# Shaping a nanobody to a phage head-tail joining protein

The surface this nanobody covers is made of short stretches of strand and a loop rich in alanine and proline. It is largely nonpolar, with an arginine where strand meets loop, and it belongs to a phage head-tail joining protein from Alphaproteobacteria.

Target sequence: MQPNLTRPLTLEAPTETADGAGGLAQGWTALGQLWAEMRPRAGSETSGQEAALSRARWTIITRAAPFGAPSRPAPGQRFRDGARLFDILTVAEADPQARYLTISAEEERIR

Starting nanobody: EVQLVESGGGLVKPGGSLRLSCAASGFTFSSFYMAWFRQAPGKEREFVSAIIKSGIPFYADSVKGRFTISRDNAKNSLYLQMNSLRAEDTAVYYCAASQILELDDDFLYWGQGTLVTVSS

A model of the two together, with the target as the first chain:
């Protein structure tokens, strides 16, 4: 089973900067663009209890870049697709040959 | 025409240091993310280090704390400072360039490599 990696997503890492009031503001640094496949997960649009569910869930598939590489997604990072943001929750190998990663993500509803 | 030319390889004793350079031409260097890979005899090529367009460095676990990647956009040059060298660091080191953040099969440009030998 080969994924269809046709969706360009931007991988972003969190950064913190001083906010001028003695605290830290969380910002984001774009690391670069990856090709991915996106699959909706249960709980994304299945419940109909939208007042309690503000964030859709996704499975995102990418190639398995080496550990340490900037193209290897990690929990705490996020994907961006235009105005849509997907917080990375977990990252695991998708196949026995470790050619692909399966990524659990939650979509932020910002706009 | 794009060229990546590595230099600075050589023979060094364990615990020693070397600095590799990669001179780039034929593309807008500052708009590319740059990486070092290495290949030991009989082994697969492996990721060593990368530096993205904004200058944030990334390292394989096996070299973190010992190697430092840097770039000089004014000189179109990529560097790898290698300290505390070990025998397992013996390999041909390759400079590579890409416009997108894919490190496996999709690096657009590769240098010819420079040999690093760490030996008593």
């Amino acid at each position: 089973m080969q994924p269809n990696l046709t969706r360009p997503l931007t991988l972003e890492a969190p950064t913190e900067t001083a906010d001028g009031a003695g605290g830290l503001a969380q910002g984001w640094t774009a690391l670069g663009q990856l090709w991915a496949e996106m699959r909706p997960r249960a709980g994304s649009e299945t419940s109909g209890q939208e007042a309690a569910l503000s964030r859709a869930r996704w499975t995102i598939i990418t190639r398995a870049a080496p550990f340490g590489a900037p193209s290897r997604p990690a929990p705490g990072q996020r994907f961006r697709d235009g105005a849509r943001l997907f917080d990375i929750l977990t990252v695991a190998e998708a196949d026995p040959q470790a050619r692909y990663l399966t990524i659990s993500a939650e979509e932020e509803r910002i706009r | 025409e794009v060229q990546l030319v590595e230099s600075g390889g050589g023979l060094v004793k364990p615990g020693g240091s070397l600095r590799l350079s990669c001179a780039a031409s034929g593309f807008t260097f500052s708009s590319f993310y740059m990486a070092w890979f290495r290949q030991a005899p009989g082994k697969e090529r492996e990721f060593v280090s990368a530096i993205i367009k904004s200058g944030i460095p990334f390292y394989a676990d096996s070299v973190k704390g010992r190697f430092t990647i840097s770039r000089d956009n004014a000189k179109n040059s990529l560097y790898l400072q290698m300290n505390s060298l070990r025998a397992e660091d013996t390999a041909v080191y390759y400079c590579a360039a890409s416009q997108i953040l894919e490190l496996d099969d999709d690096f657009l440009y590769w240098g010819q490599g420079t040999l690093v030998t760490v030996s008593s």

Every structure and binding outcome described here is computed, and none is measured. Residues are numbered sequentially along each chain, without an antibody numbering scheme. Each step edits the running best, at first the starting nanobody, and residues belong to the binder unless marked as the target's.

## 1. D104E and D105E

In CDR3, D104 and D105 both form salt bridges with target R63. What happens when both keep their charge but grow by one carbon?

Result: Predicted binding is weaker, and the starting design stays. The variant has no reliable pose, which suggests that negative charge alone is not enough and that side-chain length or loop shape matters.

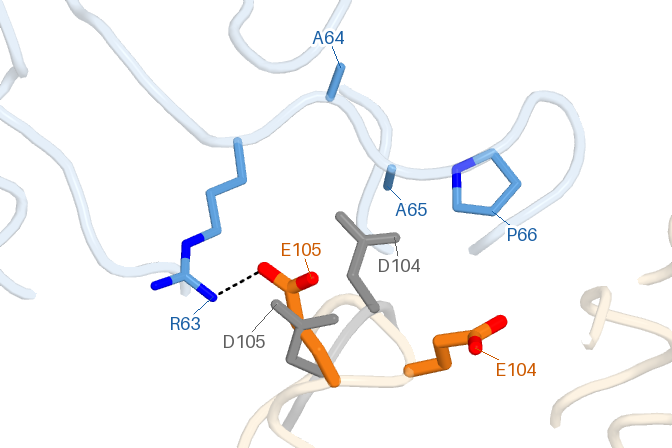
D104E and D105E beside target R63 to P66, with old side chains gray, new ones orange and target residues blue. These views use one predicted model apiece and draw its polar contacts as dashes; the text counts only contacts that most of the models share.

## 2. I52Y and L101N

I52 in CDR2 touches target L31 and P70. L101 in CDR3 lies against target L11, L31, G32, L34, P70 and S71, and shares a backbone hydrogen bond with target Q33. How do tyrosine and asparagine fare in their places?

Result: The pair is predicted to be strongly deleterious and is dropped. No trustworthy pose emerges. Tyrosine may crowd the patch, or asparagine may be too polar for it.

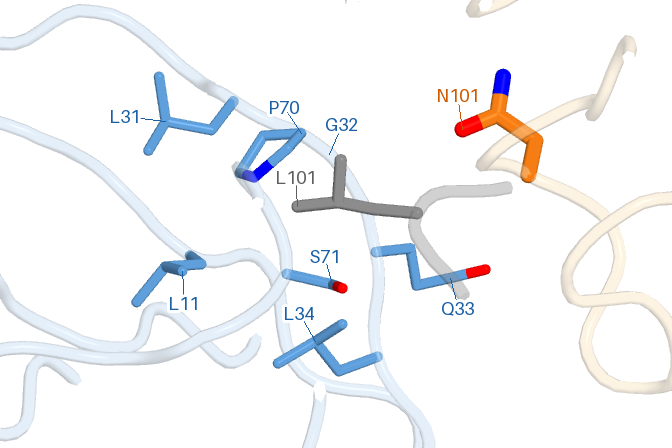
L101N laid onto the earlier pose, near target L31, L34 and P70.

## 3. F58S and L101T

F58 in CDR2 rests on target L31 and P70, both also touched by L101. What follows when the two become small hydroxyl-bearing residues?

Result: The variant is predicted to bind far more weakly and is discarded. Its placement is uncertain, plausibly because both edits remove nonpolar surface from the same patch.

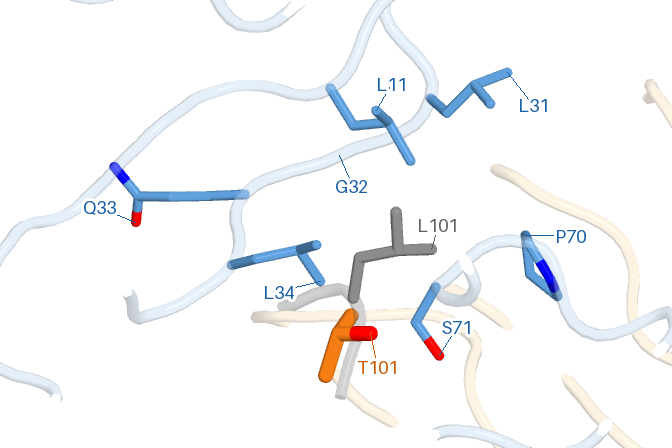
L101T superimposed on the earlier pose, near target L31, L34 and P70.

## 4. D104P and F107Y

D104 pairs with target R63, while F107, also in CDR3, has no consistent target contact. What do a proline and an added ring hydroxyl do?

Result: Predicted binding is stronger, and both edits enter the running best. Neither new residue holds a steady contact in this model, so contacts do not explain the gain. Proline may stiffen the loop usefully, but its effect cannot be separated from that of F107Y.

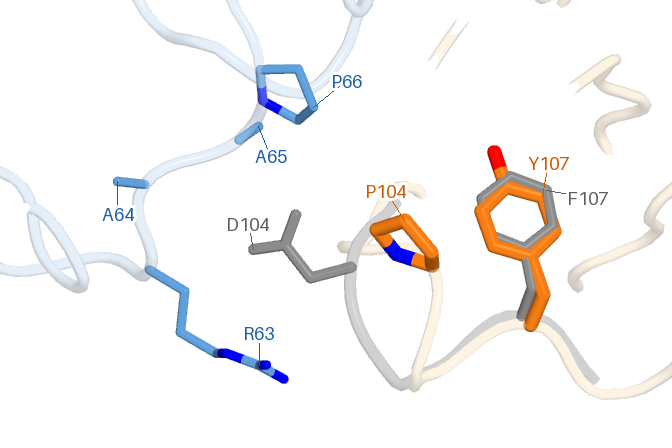
D104P and F107Y, with target R63 to P66.

## 5. E102Y and L103M

In CDR3, E102 grazes target W35 and S71, and L103 lies against target R63, A64 and A65. How does the interface respond to tyrosine and methionine?

Result: The modelled interface deteriorates, so neither edit is kept. Y102 meets target W35 and makes a backbone hydrogen bond to target S71, while M103 keeps leucine's partners. However, L101 loses target S71 and D105 loses its salt bridge, perhaps because the loop shifts.

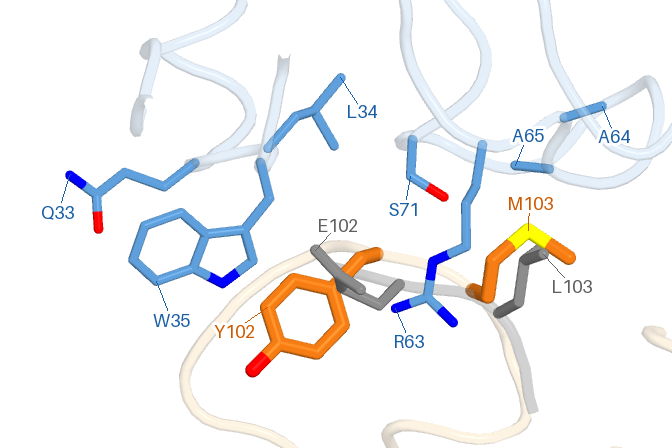
E102Y and L103M near target W35, R63 and S71.

## 6. L103Y

L103 still sits against target R63, A64 and A65. What if it alone changes, to an aromatic residue?

Result: The edit is predicted to be beneficial and is carried forward. Y103 keeps those partners and adds target L34 and S71, while binder Y33 gains target L31. The broad ring probably spans strand and loop better, outweighing the loss of the D105 salt bridge.

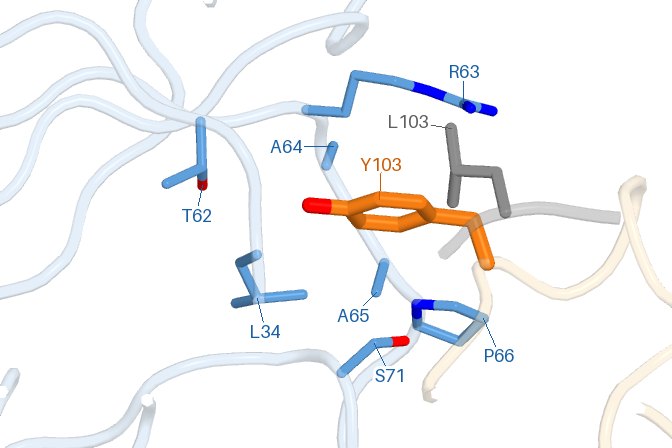
L103Y among target L34, R63, A64, A65 and S71.

## 7. L101K

L101 now touches target L31, G32, L34, P70 and S71. How does lysine's long, charged side chain compare?

Result: Predicted binding is much weaker, and leucine stays. The model finds no dependable pose, likely because burying a charge in this mostly nonpolar site is costly.

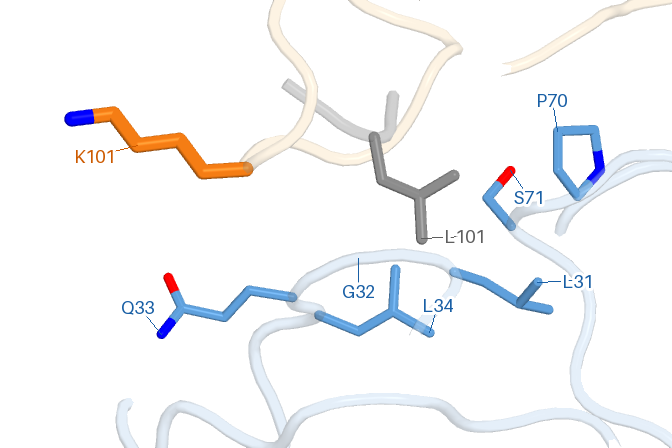
L101K laid onto the earlier pose, near target L31, L34 and P70.

## 8. I52T and Y103L

I52 covers target L31 and P70, and Y103 spans target L34, R63 to A65 and S71. What comes of making both smaller?

Result: The modelled interface deteriorates sharply, and the running best stands. No convincing pose remains. Since this variant is the step 4 design plus I52T, threonine is the likely cause, offering less nonpolar surface than isoleucine.

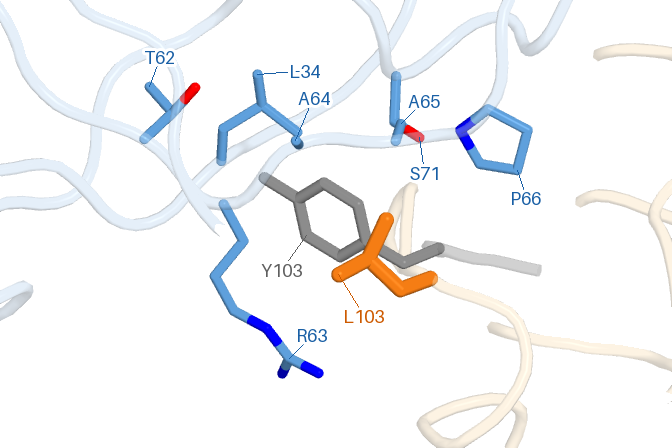
Y103L beside target L34, R63, A64, A65 and S71.

## 9. F58W

F58 lies on target L31 and P70. What does a larger ring system do there?

Result: The nanobody is predicted to bind much more weakly, so phenylalanine remains. The variant cannot be placed reliably, which suggests that tryptophan is too bulky for this site.

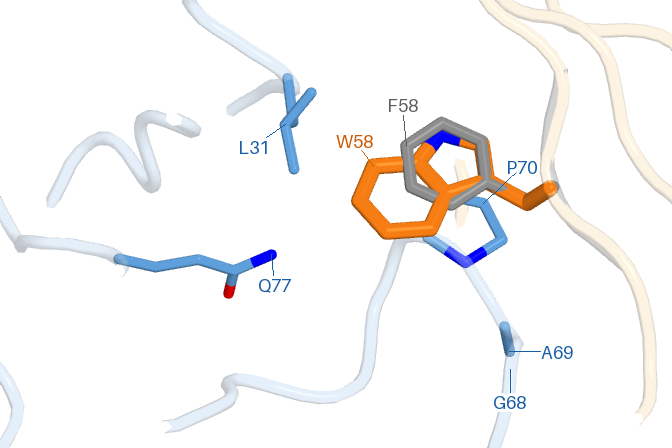
F58W overlaid on the earlier pose, near target L31, A69 and P70.

## 10. A50M and L101K

A50 in CDR2 touches target P70, and L101 sits between that proline and target L31, G32 and L34. How do methionine and lysine perform together?

Result: Predicted binding is far weaker, and both are rejected. There is no clear pose. L101K does this by itself in step 7, so little can be learned about A50M.

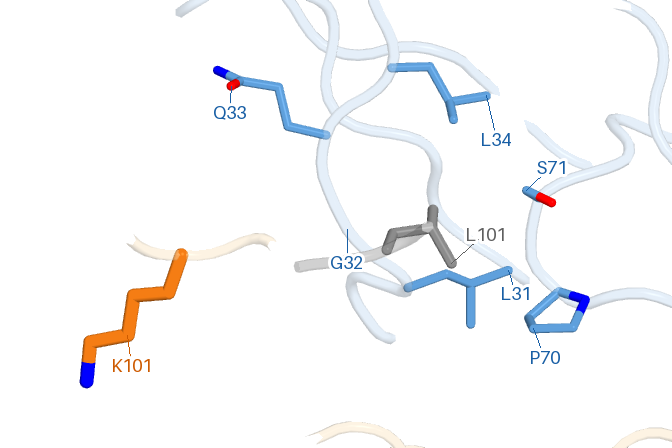
L101K superimposed on the earlier pose, with target L31 to L34, P70 and S71.

## 11. F58Y

F58 contacts target L31 and P70 with a plain ring. What difference does one hydroxyl make?

Result: The edit is predicted to be strongly deleterious and is not kept. Y58 holds target P70 but loses target L31. Binder F47 also loses target P70, and Y103 loses target L34 and S71. Making room for the hydroxyl may tilt the whole nanobody.

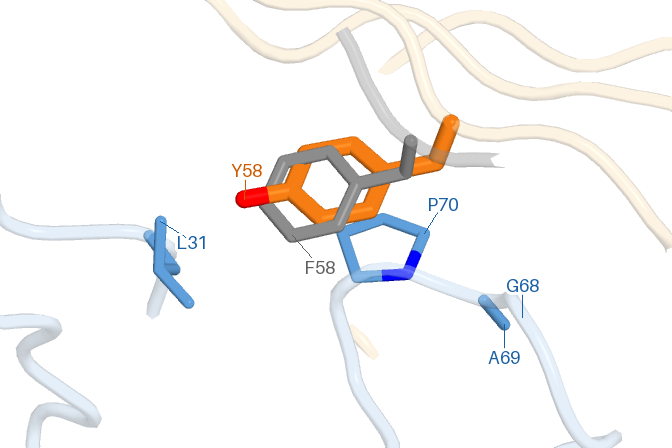
F58Y beside target L31 and G68 to P70.

## 12. A50I and I56Y

In CDR2, A50 meets target P70 and I56 meets target T29. What happens when both grow?

Result: The variant is predicted to bind far more weakly and is set aside. Its pose is unresolved. Branched isoleucine may crowd target P70, although the tyrosine could also be responsible.

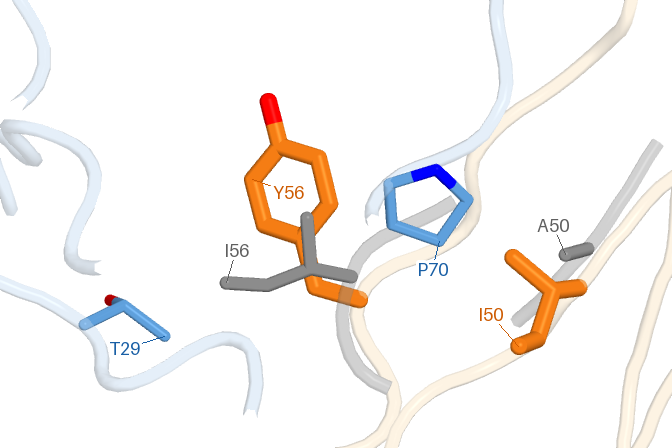
A50I and I56Y with target T29 and P70.

## 13. L101I and D106K

L101 touches target L31, G32, L34, P70 and S71, and in the running best CDR3's D106 forms the salt bridge to target R63. What do a leucine isomer and a charge reversal bring?

Result: The modelled interface deteriorates greatly, and neither edit survives. I101 gains a backbone hydrogen bond to target S71 but loses target L34, while K106 has no steady partner. Y33 and F47 lose target L31 and P70, respectively. Altered branching and the lost charge pair may both contribute.

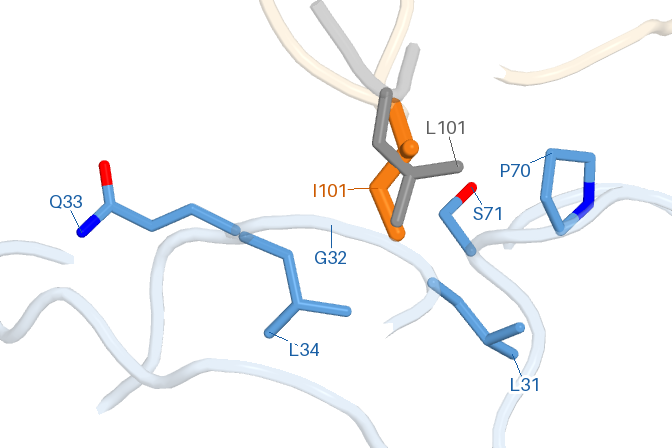
L101I near target L31, G32, L34, P70 and S71.

## 14. Y33L and D106F

Y33 in CDR1 touches target L31 and hydrogen-bonds to its backbone, while D106 pairs with target R63. How do two nonpolar replacements fare?

Result: Predicted binding is much weaker, leaving the running best unchanged. L33 touches target P70 instead, and F106 only brushes target R63. I100 and L101 gain target Q33, but E102 loses its hydrogen bond to target S71, and Y103 loses target L34 and A64. The new packing apparently cannot repay these losses.

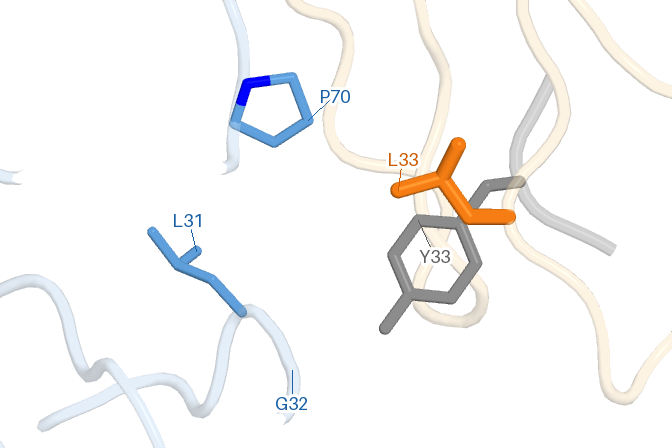
Y33L beside target L31, G32 and P70.

## 15. F58W and L101T

F58 and L101 share target L31 and P70. What if the first grows while the second shrinks?

Result: The combination is predicted to be highly deleterious and is dropped. As with F58W alone, no reliable pose appears, so threonine does not seem to compensate for the larger ring.

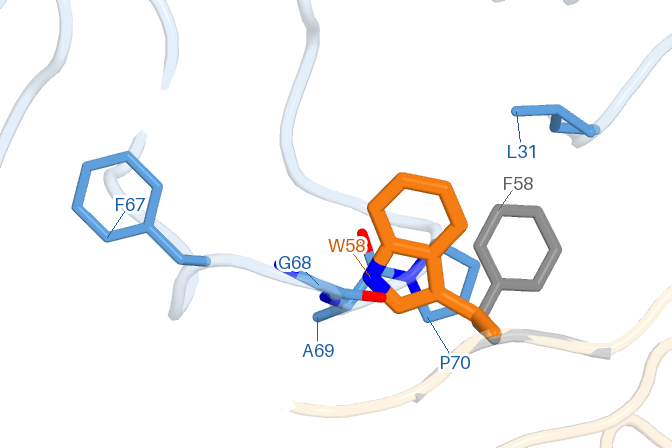
F58W laid onto the earlier pose, with target L31 and F67 to P70.

## 16. F58E and P104L

F58 covers target L31 and P70, and P104 now rests against target P66. What follows from glutamate and leucine here?

Result: The design is predicted to bind much more weakly and is discarded. Its position on the target is uncertain. Glutamate probably suits the nonpolar patch poorly, and removing proline may loosen CDR3.

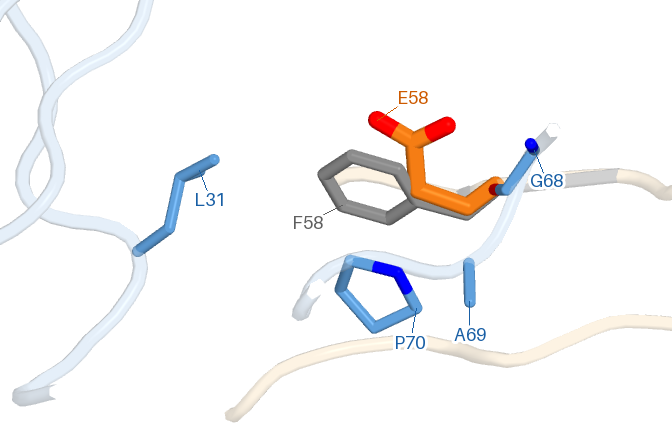
F58E overlaid on the earlier pose, near target L31, A69 and P70.

## 17. K53P and E102S

K53 in CDR2 has no lasting target contact, and E102 makes a backbone hydrogen bond to target S71. What happens when both charges go?

Result: The modelled interface improves, and both edits join the running best. P53 has no steady contact either, S102 keeps the hydrogen bond, and L101 loses target L31. These contacts do not account for the gain, which might reflect a firmer CDR2 or a smaller, uncharged residue in CDR3.

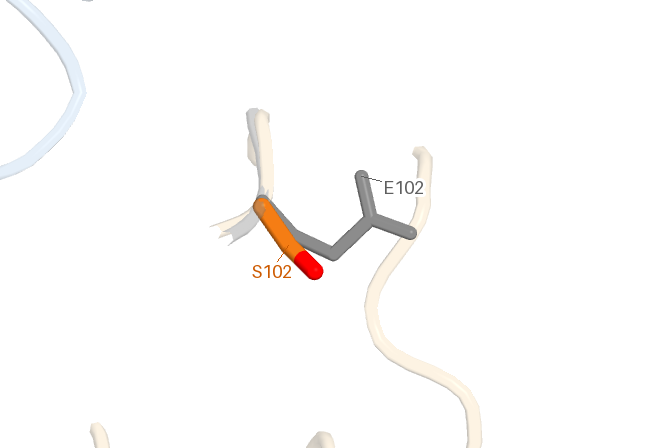
E102S, with no target residue near enough to be drawn.

## 18. I52R and D106G

I52 lies against target L31 and P70, and D106 pairs with target R63. How do arginine and glycine compare?

Result: Predicted binding is far weaker, so both are left behind. No credible pose is found. Arginine brings charge to a nonpolar patch and glycine removes a salt bridge, either of which could be the cause.

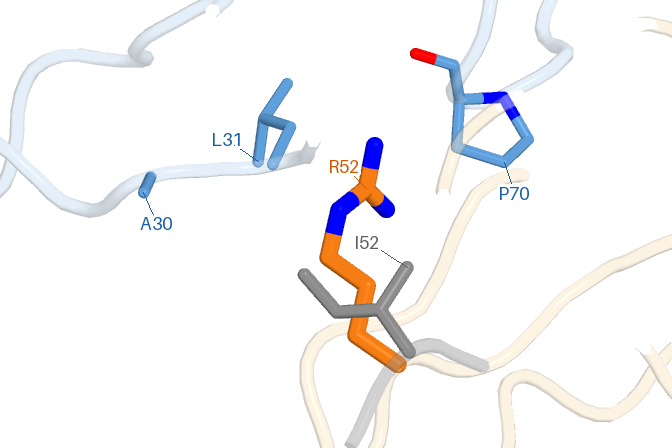
I52R superimposed on the earlier pose, near target A30, L31 and P70.

## 19. Y33D and L101D

Y33 touches and hydrogen-bonds to target L31, while L101 contacts target G32, L34, P70 and S71. What do two aspartates do?

Result: The edits are predicted to be strongly deleterious and are not adopted. The complex has no settled pose, probably because short, charged side chains cannot replace the lost packing.

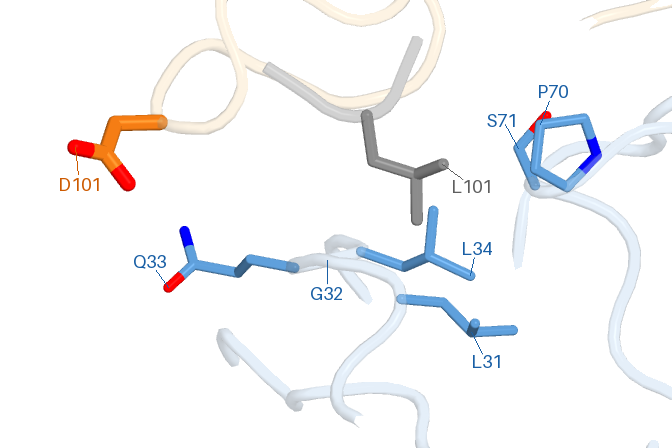
L101D laid onto the earlier pose, near target G32, L34, P70 and S71.

## The final design

The overall best comes from step 17. It carries K53P, E102S, L103Y, D104P and F107Y, and is predicted to bind far more tightly than the start.

Final sequence: EVQLVESGGGLVKPGGSLRLSCAASGFTFSSFYMAWFRQAPGKEREFVSAIIPSGIPFYADSVKGRFTISRDNAKNSLYLQMNSLRAEDTAVYYCAASQILSYPDDYLYWGQGTLVTVSS

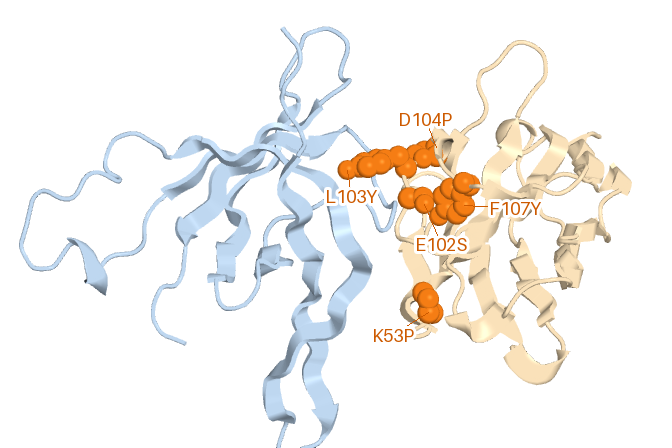
The final complex, with the target pale blue, the binder pale orange and side chains that differ from the start as orange spheres.

## What this target wants from a binder

The predictions favor a closely fitted nonpolar cluster around target P70, made by binder F47 in the framework, A50, I52, F58 and L101. I52 and F58 also cover target L31, Y33 hydrogen-bonds to that residue's backbone, and I56 touches target T29. The clearest preferences are phenylalanine at 58, leucine at 101 and isoleucine at 52. Support for keeping A50 and Y33 comes only from paired edits.

In CDR3, the predictions favor tyrosine at 103, reaching from target L34 to the loop. Paired edits also point to serine at 102, proline at 104 against target P66, and an acidic residue at 106 facing target R63.

They argue against putting charged or small polar residues into the nonpolar cluster, and against enlarging F58 by even a hydroxyl.